# Side-chain choices in a nanobody against a CBS domain protein

The target was a CBS domain containing membrane protein from Gammaproteobacteria, possibly represented here by just one domain.

Target sequence: MKINSIMQDRVVTVDHEASLWEVKMVFDNTRFHHLLVTENNILVGVLSDRDYLKAVSPNLGSATQSKADTDSLNTRVKTIMSTKLHTLSPDNTVLDAVKLFNQRSISCIPIVNEDMTIAGIISWRDIMKTIEALQG

Starting nanobody (VHH): QGQLVESGGGLVQPGGSLRLSCADAGSTFSRSVLGWYRQAPGKERELVARIYRDGRTYYADFVKGRFTISRDNAKSTLYLQMNSLKPEDTAMYYCAKNERLPSYELTQYWGQGTRVTVSA

The predicted pose of the binder on its target:
């Protein structure tokens, strides 16, 4: 079974020069746990919601939020993103994805085309949904 | 370092031209996505132009129309033809190669840079 058949092909991306203001808007308004970071359509990084939360003031969204707290959102994505990336192509197998998740300490795998443009993203949840469907 | 070597930089007057070259000693040139970046003093490195495996190109807004990126896969060499140069083009110019390793790691390799100075 190929990754193309199970991957999420609607991905959310942000530019590597974007500020965490844009990241906040995405995470506040979606259920996504990861963002793919680009430089002119080429994948250059990954940013998790956990990475974002570690980088910003814990007072954001609280009754005591100050201007200094919101200044933490001026940080550029490229300064906190993960840059050691392991990726697969749409033509890789689900087994390739399972092996990569087991071999690496990663929470998602970006799926990229031969030209390094983004094709999708896959998580453990996508694999579990596929296993459930095959049983049924 | 060691795989990509830029050349062709120098001092040129405004309106002049230079042709930058980037030789790749590695074996992955023809299947890689390649680009030119620049870094002016006190500024961050920025993408100038990119050429994809299939020959499609991208140019940053500030250089579109004046520069032409090209690749010669037989010679494993990337080029940037720079015309109508302006003082604001003064920078260190770097080539970069993007590839995916057999380990699935996505990697970007950089050259050492070649200096371009545009002044009267």
């Amino acid at each position: 079974m190929k990754i193309n058949s199970i991957m999420q092909d609607r991905v959310v991306t942000v530019d590597h020069e974007a500020s965490l203001w844009e990241v906040k808007m995405v995470f506040d308004n979606t259920r996504f746990h990861h963002l793919l970071v680009t430089e002119n359509n080429i994948l250059v990084g990954v940013l998790s919601d956990r990475d974002y939360l570690k980088a910003v003031s814990p007072n954001l969204g609280s009754a005591t939020q100050s201007k200094a707290d919101t200044d933490s959102l001026n940080t550029r994505v490229k300064t906190i993103m993960s840059t050691k990336l392991h990726t697969l192509s749409p033509d890789n197998t689900v087994l390739d994805a399972v092996k990569l998740f087991n071999q690496r300490s990663i929470s998602c795998i970006p799926i990229v085309n031969e030209d390094m443009t983004i094709a999708g993203i896959i998580s453990w949840r996508d694999i579990m949904k596929t296993i459930e469907a095959l049983q049924g | 370092q060691g795989q990509l070597v830029e050349s062709g930089g120098g001092l040129v007057q405004p309106g002049g031209s230079l042709r930058l070259s980037c030789a790749d000693a590695g074996s992955t040139f023809s299947r890689s996505v390649l680009g030119w970046y620049r870094q002016a003093p006190g500024k961050e490195r920025e993408l100038v132009a990119r050429i994809y495996r299939d020959g499609r190109t991208y140019y940053a807004d500030f250089v579109k129309g004046r520069f032409t990126i090209s690749r010669d896969n037989a010679k494993s060499t990337l080029y940037l033809q720079m015309n109508s140069l302006k003082p604001e083009d003064t920078a260190m110019y770097y080539c970069a190669k993007n590839e995916r390793l057999p380990s699935y790691e996505l990697t970007q390799y950089w050259g050492q840079g070649t200096r371009v100075t545009v002044s009267a």

Numbering runs sequentially along each chain rather than by an antibody scheme, and residues belong to the nanobody unless assigned to the target. All structures and binding effects were computed, and would need confirming by experiment.

The site had three main parts. Target E39, N40 and I42, spanning a short loop between strands, met framework residues Y37 and L47 and CDR2 residues R50, Y52 and Y58. The acidic target loop of E114, D115 and M116 met V33 of CDR1 and R53 and R56 of CDR2. Along the target strand from L85 to L88, CDR3 residues Y104 and L106 made backbone hydrogen bonds.

Each variant was built on and compared with the incumbent, the best design up to that point.

## CDR2 and the loop around target N40

The interface after Y52H was plausibly as stable as before. Tyrosine had packed against target I42 and hydrogen-bonded to the backbone of target N40, whereas histidine bonded to the backbone of target D115. One interaction may have compensated for the others, and the starting design remained the incumbent.

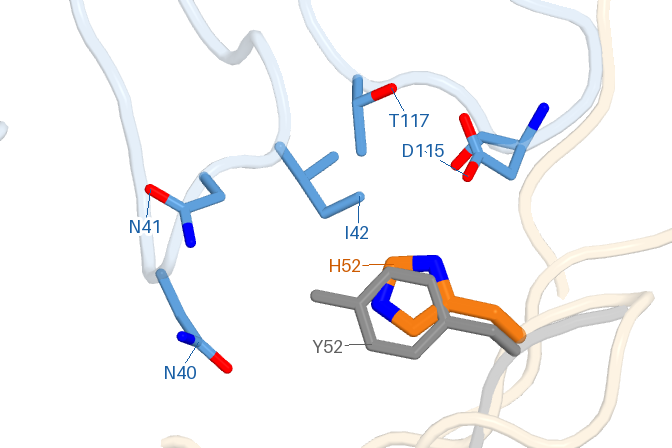
Y52H beside target N40, I42 and D115, with the old side chain gray, the new one orange and target residues blue. The close-ups each come from a single predicted structure, whose polar contacts are dashed; a bond that most other predictions lack is treated as absent in the text.

What R50F/E105Q did, in the prediction, was reduce binding severely. R50 had formed a salt bridge with target E39, bonded to the backbone of target E39 and N40, and rested on target I42, while E105 in CDR3 had lain against target K84. The variant could not be placed reliably and was dropped. Phenylalanine cannot supply arginine's polar interactions, but either mutation could have been responsible.

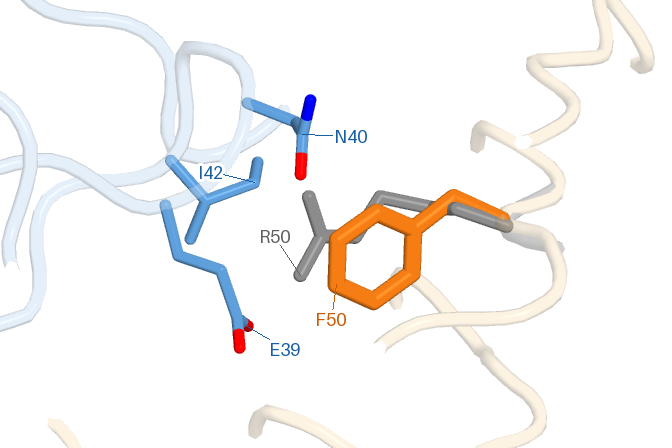
R50F, overlaid on the incumbent's pose, with target E39, N40 and I42.

Y58K/N98E probably impaired binding greatly, according to the modelling, and was set aside. Y58 had both packed against and hydrogen-bonded to target N40, while N98 in CDR3 had only grazed target M116. With no trustworthy structure for the variant, the effects of the two new charges remained unclear.

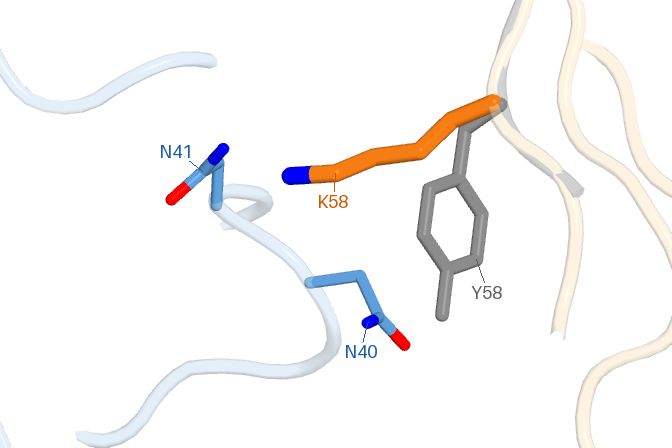
Y58K, overlaid on the incumbent's pose, with target N40 and N41.

## CDR3 and its neighbours across the site

With E105Y, binding was predicted to be far poorer, and glutamate stayed. Its contact had been with target K84, and no dependable arrangement emerged for the tyrosine. A negative charge may have suited the neighbourhood of that lysine, or the ring may have been too bulky, but one packing contact hardly explained so large a loss.

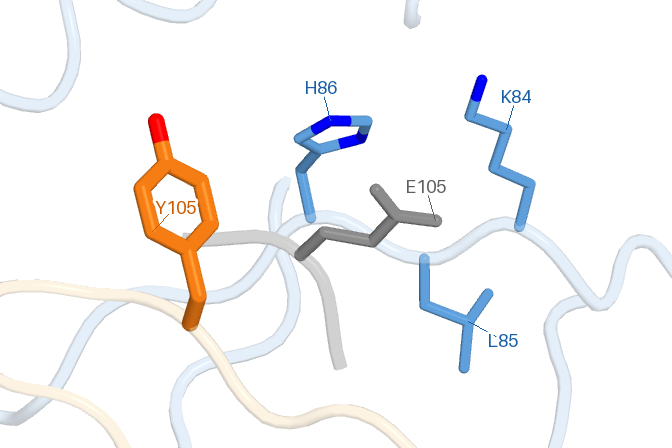
E105Y, overlaid on the incumbent's pose, with target K84, L85 and H86.

For R50F/R100Y, predicted affinity went sharply down, and the pair was rejected. It removed the R50 network around target E39 along with the R100 side chain, which had hydrogen-bonded to target T87 and the backbone of target L88 and V112. The new geometry was uncertain. R50F had now appeared in two poor variants, which raised suspicion without isolating its effect.

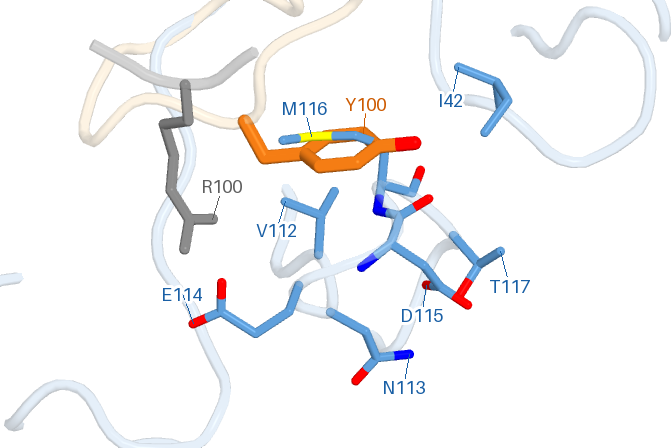
R100Y, overlaid on the incumbent's pose, with target I42 and V112 through T117.

The interface after Q108R was predicted to be more stable, and this variant became the incumbent. Glutamine had made no lasting contact, whereas the longer, positively charged arginine reached target E39 to form a salt bridge. That pairing was the likeliest source of the gain, although R53 also picked up packing against target E114.

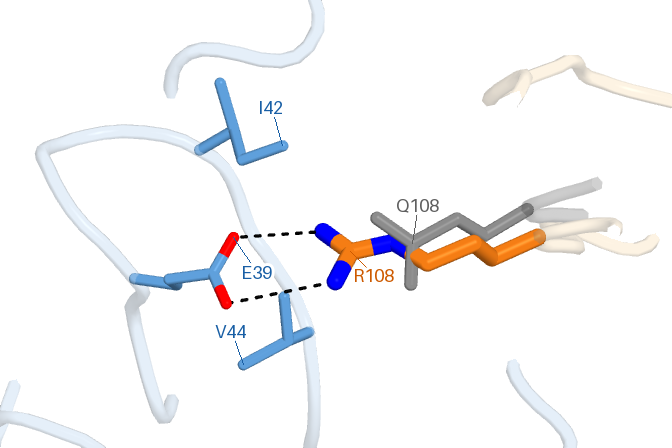
Q108R with target E39, I42 and V44.

What R100H/L106M did was greatly reduce modelled binding, leaving no credible placement, so neither mutation was kept. In the incumbent, R100 hydrogen-bonded to target T87, and L106 nestled among target L43, L85, T87 and M116. Flexible methionine might have fitted there less well than branched leucine, but its effect could not be separated from that of the histidine.

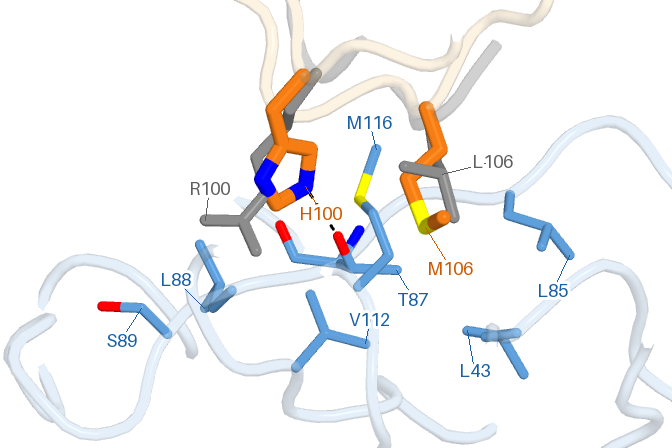
R100H/L106M with target L43, L85, T87, V112 and M116.

R100I probably improved binding, as modelled, and joined Q108R in the incumbent. The hydrogen bond to target T87 gave way to slight contact with target T87, V112 and M116, and R53 lost its packing on target E114. These contacts did not explain the gain. Perhaps a compact nonpolar residue suited this partly hydrophobic patch better than a charge that had to shed water.

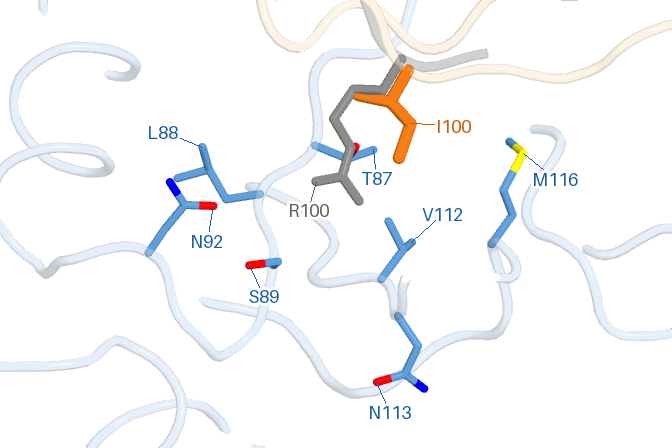
R100I with target T87, L88, V112 and M116.

Once Y58I/E99V was made, binding was expected to be better, and both mutations were carried forward. In CDR2, isoleucine preserved the packing against target N40 but gave up the hydrogen bond. Position 99 in CDR3 merely brushed target M116 before and after, while R53 regained its packing on target E114. Neither mutation could be credited alone, but the tyrosine's hydrogen bond appeared dispensable here.

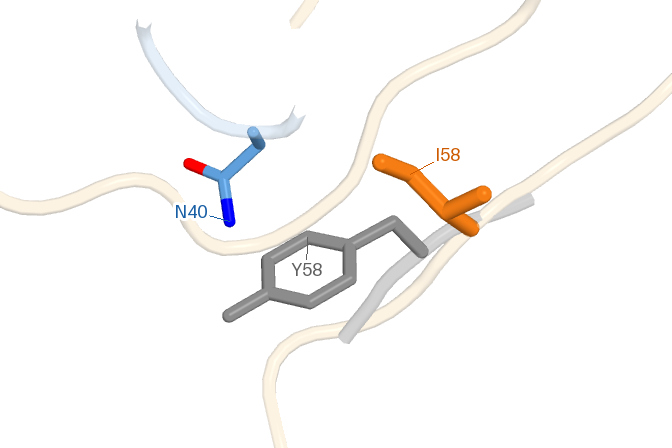
Y58I with target N40.

For N98L, computed affinity fell steeply, and asparagine was retained. N98 by now packed against target M116, and leucine kept that contact while adding target I42. However, R50 lost its salt bridge to target E39. Since R50 also lay against target I42, the leucine may have disturbed a neighbouring interaction worth more than the added packing.

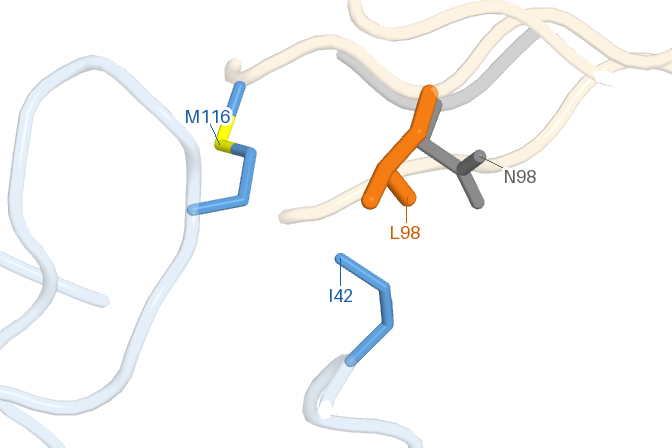
N98L with target I42 and M116.

The modelled interface after Y104I was far less stable, so tyrosine stayed. Y104 had paired its backbone with target T87 and laid its side chain against target L88 and the target's helical L100. The variant had no reliable bound structure. Isoleucine is also hydrophobic, which suggested that the ring's reach and flat shape mattered.

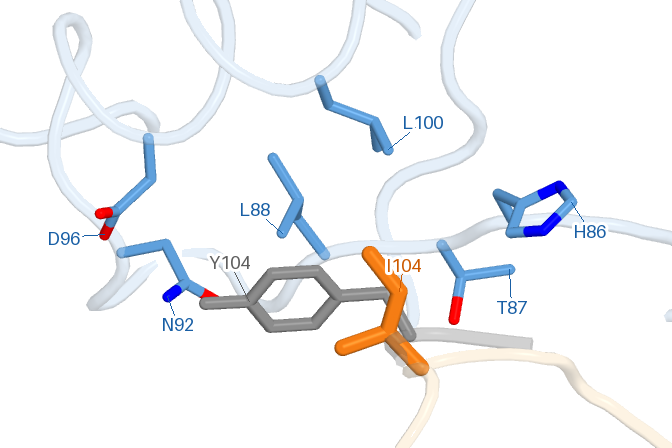
Y104I with target T87, L88, D96 and L100.

## The surface around target D115 and M116

What V33Y did was cut predicted binding heavily, and it was discarded. Valine in CDR1 had sat against target D115 and M116, whereas tyrosine contacted target I42 and M116. Packing also vanished between Y52 and target D115, R53 and target E114, and N98 and target M116. The large ring seemed to keep its neighbours from settling against this loop.

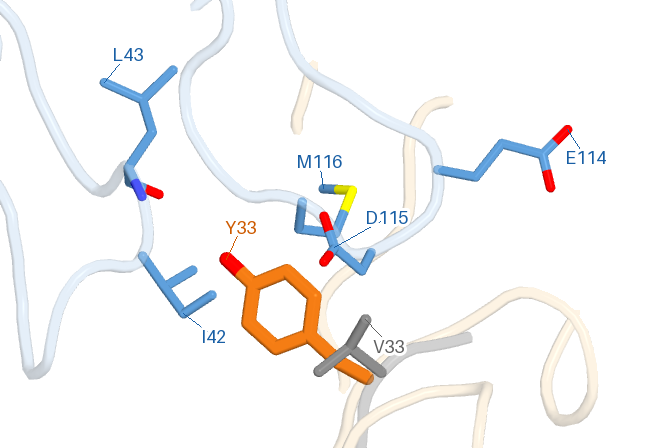
V33Y with target I42, E114, D115 and M116.

V33I probably made no real difference to modelled binding, and the incumbent kept valine. Isoleucine touched the same target residues, D115 and M116. The position apparently had room for one more carbon on a similarly branched side chain, without rewarding it.

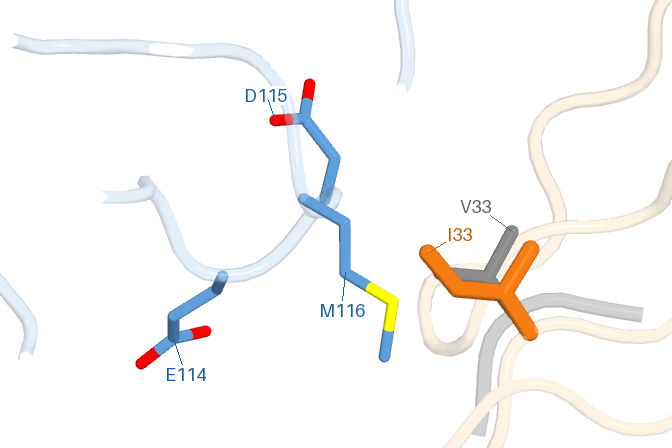
V33I with target E114, D115 and M116.

With V33W/R108Y, binding was expected to be much poorer, and the variant, whose placement was unresolved, was dropped. It put a very large ring where valine had met target D115 and M116, and removed the charge that paired with target E39. Earlier variants made both crowding and the lost salt bridge reasonable explanations, though their shares were unknown.

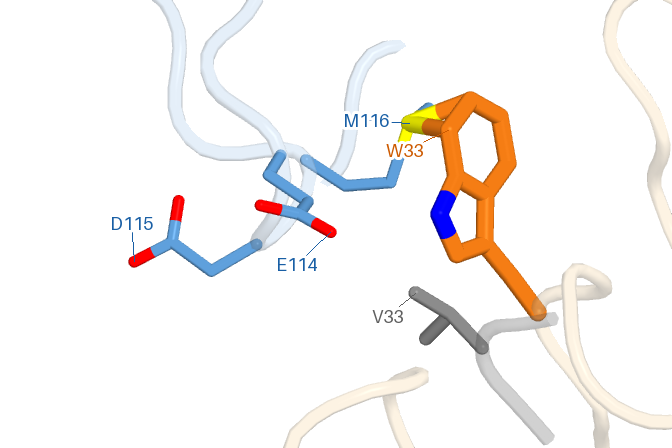
V33W with target E114, D115 and M116.

For Y52K, predicted affinity went down, and tyrosine was kept. In this incumbent, Y52 lay against target I42 and D115. Lysine lost the first contact but kept the second and added a salt bridge to it. Histidine had earlier given up target I42 without penalty, so a ring may have been the useful feature. The added charge may also have offered little, since R56 already paired with target D115.

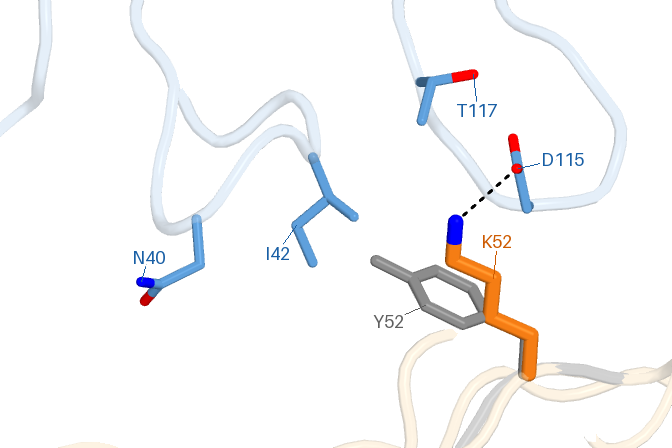
Y52K with target N40, I42 and D115.

The interface after V99Y was computed to be less stable, and valine remained. Both side chains made only glancing contact with target M116 from CDR3, so the contacts gave no clear reason for the decline.

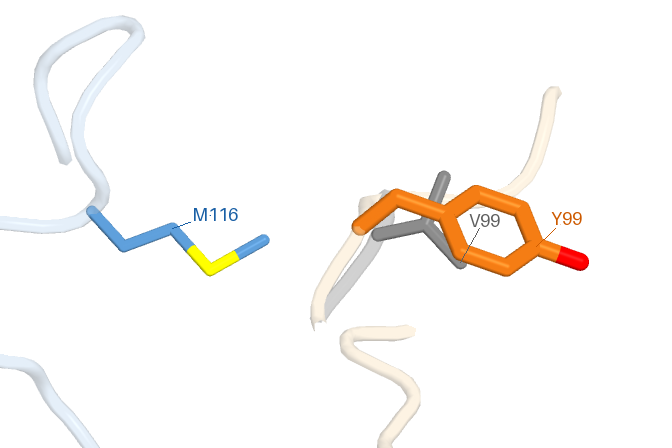
V99Y with target M116.

What L106R did was weaken predicted binding drastically, and it was not adopted. Leucine had packed among target L43, T87 and M116 while its backbone bonded to target L85. No convincing complex was obtained with arginine. Burying a long, charged side chain in this largely nonpolar spot was presumably costly.

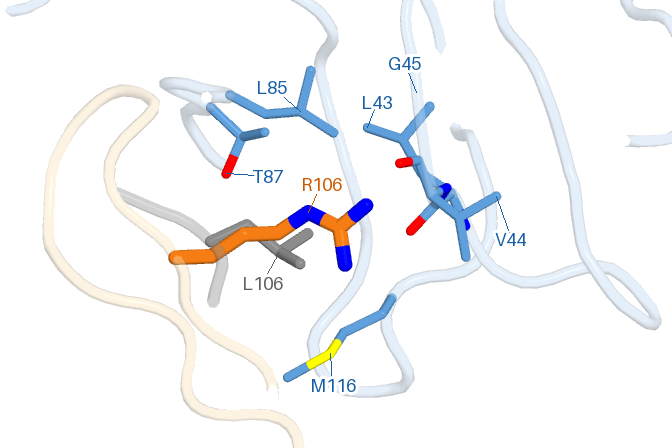
L106R, overlaid on the incumbent's pose, with target L43, L85, T87 and M116.

## The interface as a whole

The best design of the series carried Y58I/E99V/R100I/Q108R. It was predicted to bind far better than the start, with moderate confidence in the modelled interface.

Final nanobody: QGQLVESGGGLVQPGGSLRLSCADAGSTFSRSVLGWYRQAPGKERELVARIYRDGRTIYADFVKGRFTISRDNAKSTLYLQMNSLKPEDTAMYYCAKNVILPSYELTRYWGQGTRVTVSA

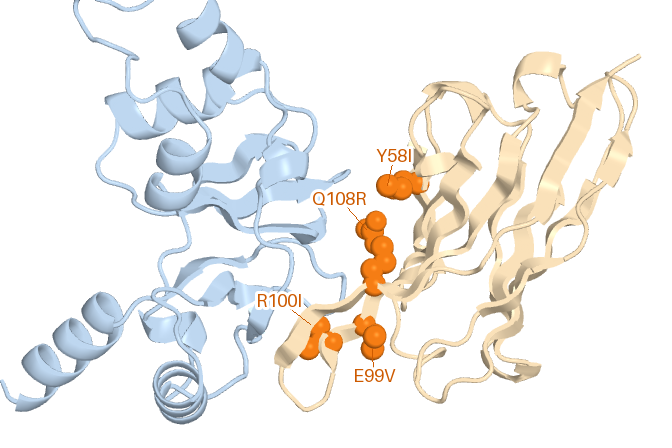
The final complex, with the target pale blue, the nanobody pale orange and side chains that differ from the start as orange spheres.

The predictions favored arginines facing the target's acidic residues: R50 and R108 at target E39, R53 at target E114, and R56 at target D115. Of these, only R108 was tested in isolation. Along the target strand, they favored backbone pairing supported by aromatic Y104 and aliphatic L106, with glutamate retained between them.

Around target M116, they preferred modest side chains: valine or isoleucine at 33, asparagine at 98, valine over tyrosine at 99, and isoleucine over arginine at 100. A ring suited position 52, and isoleucine sufficed at 58 in combination with V99. The changes to avoid, on these predictions, were bulky aromatics at 33, 99 or 105, positive charge at 52 or 106, loss of the ring at 104, and extra packing that came at the expense of the salt bridge between R50 and target E39.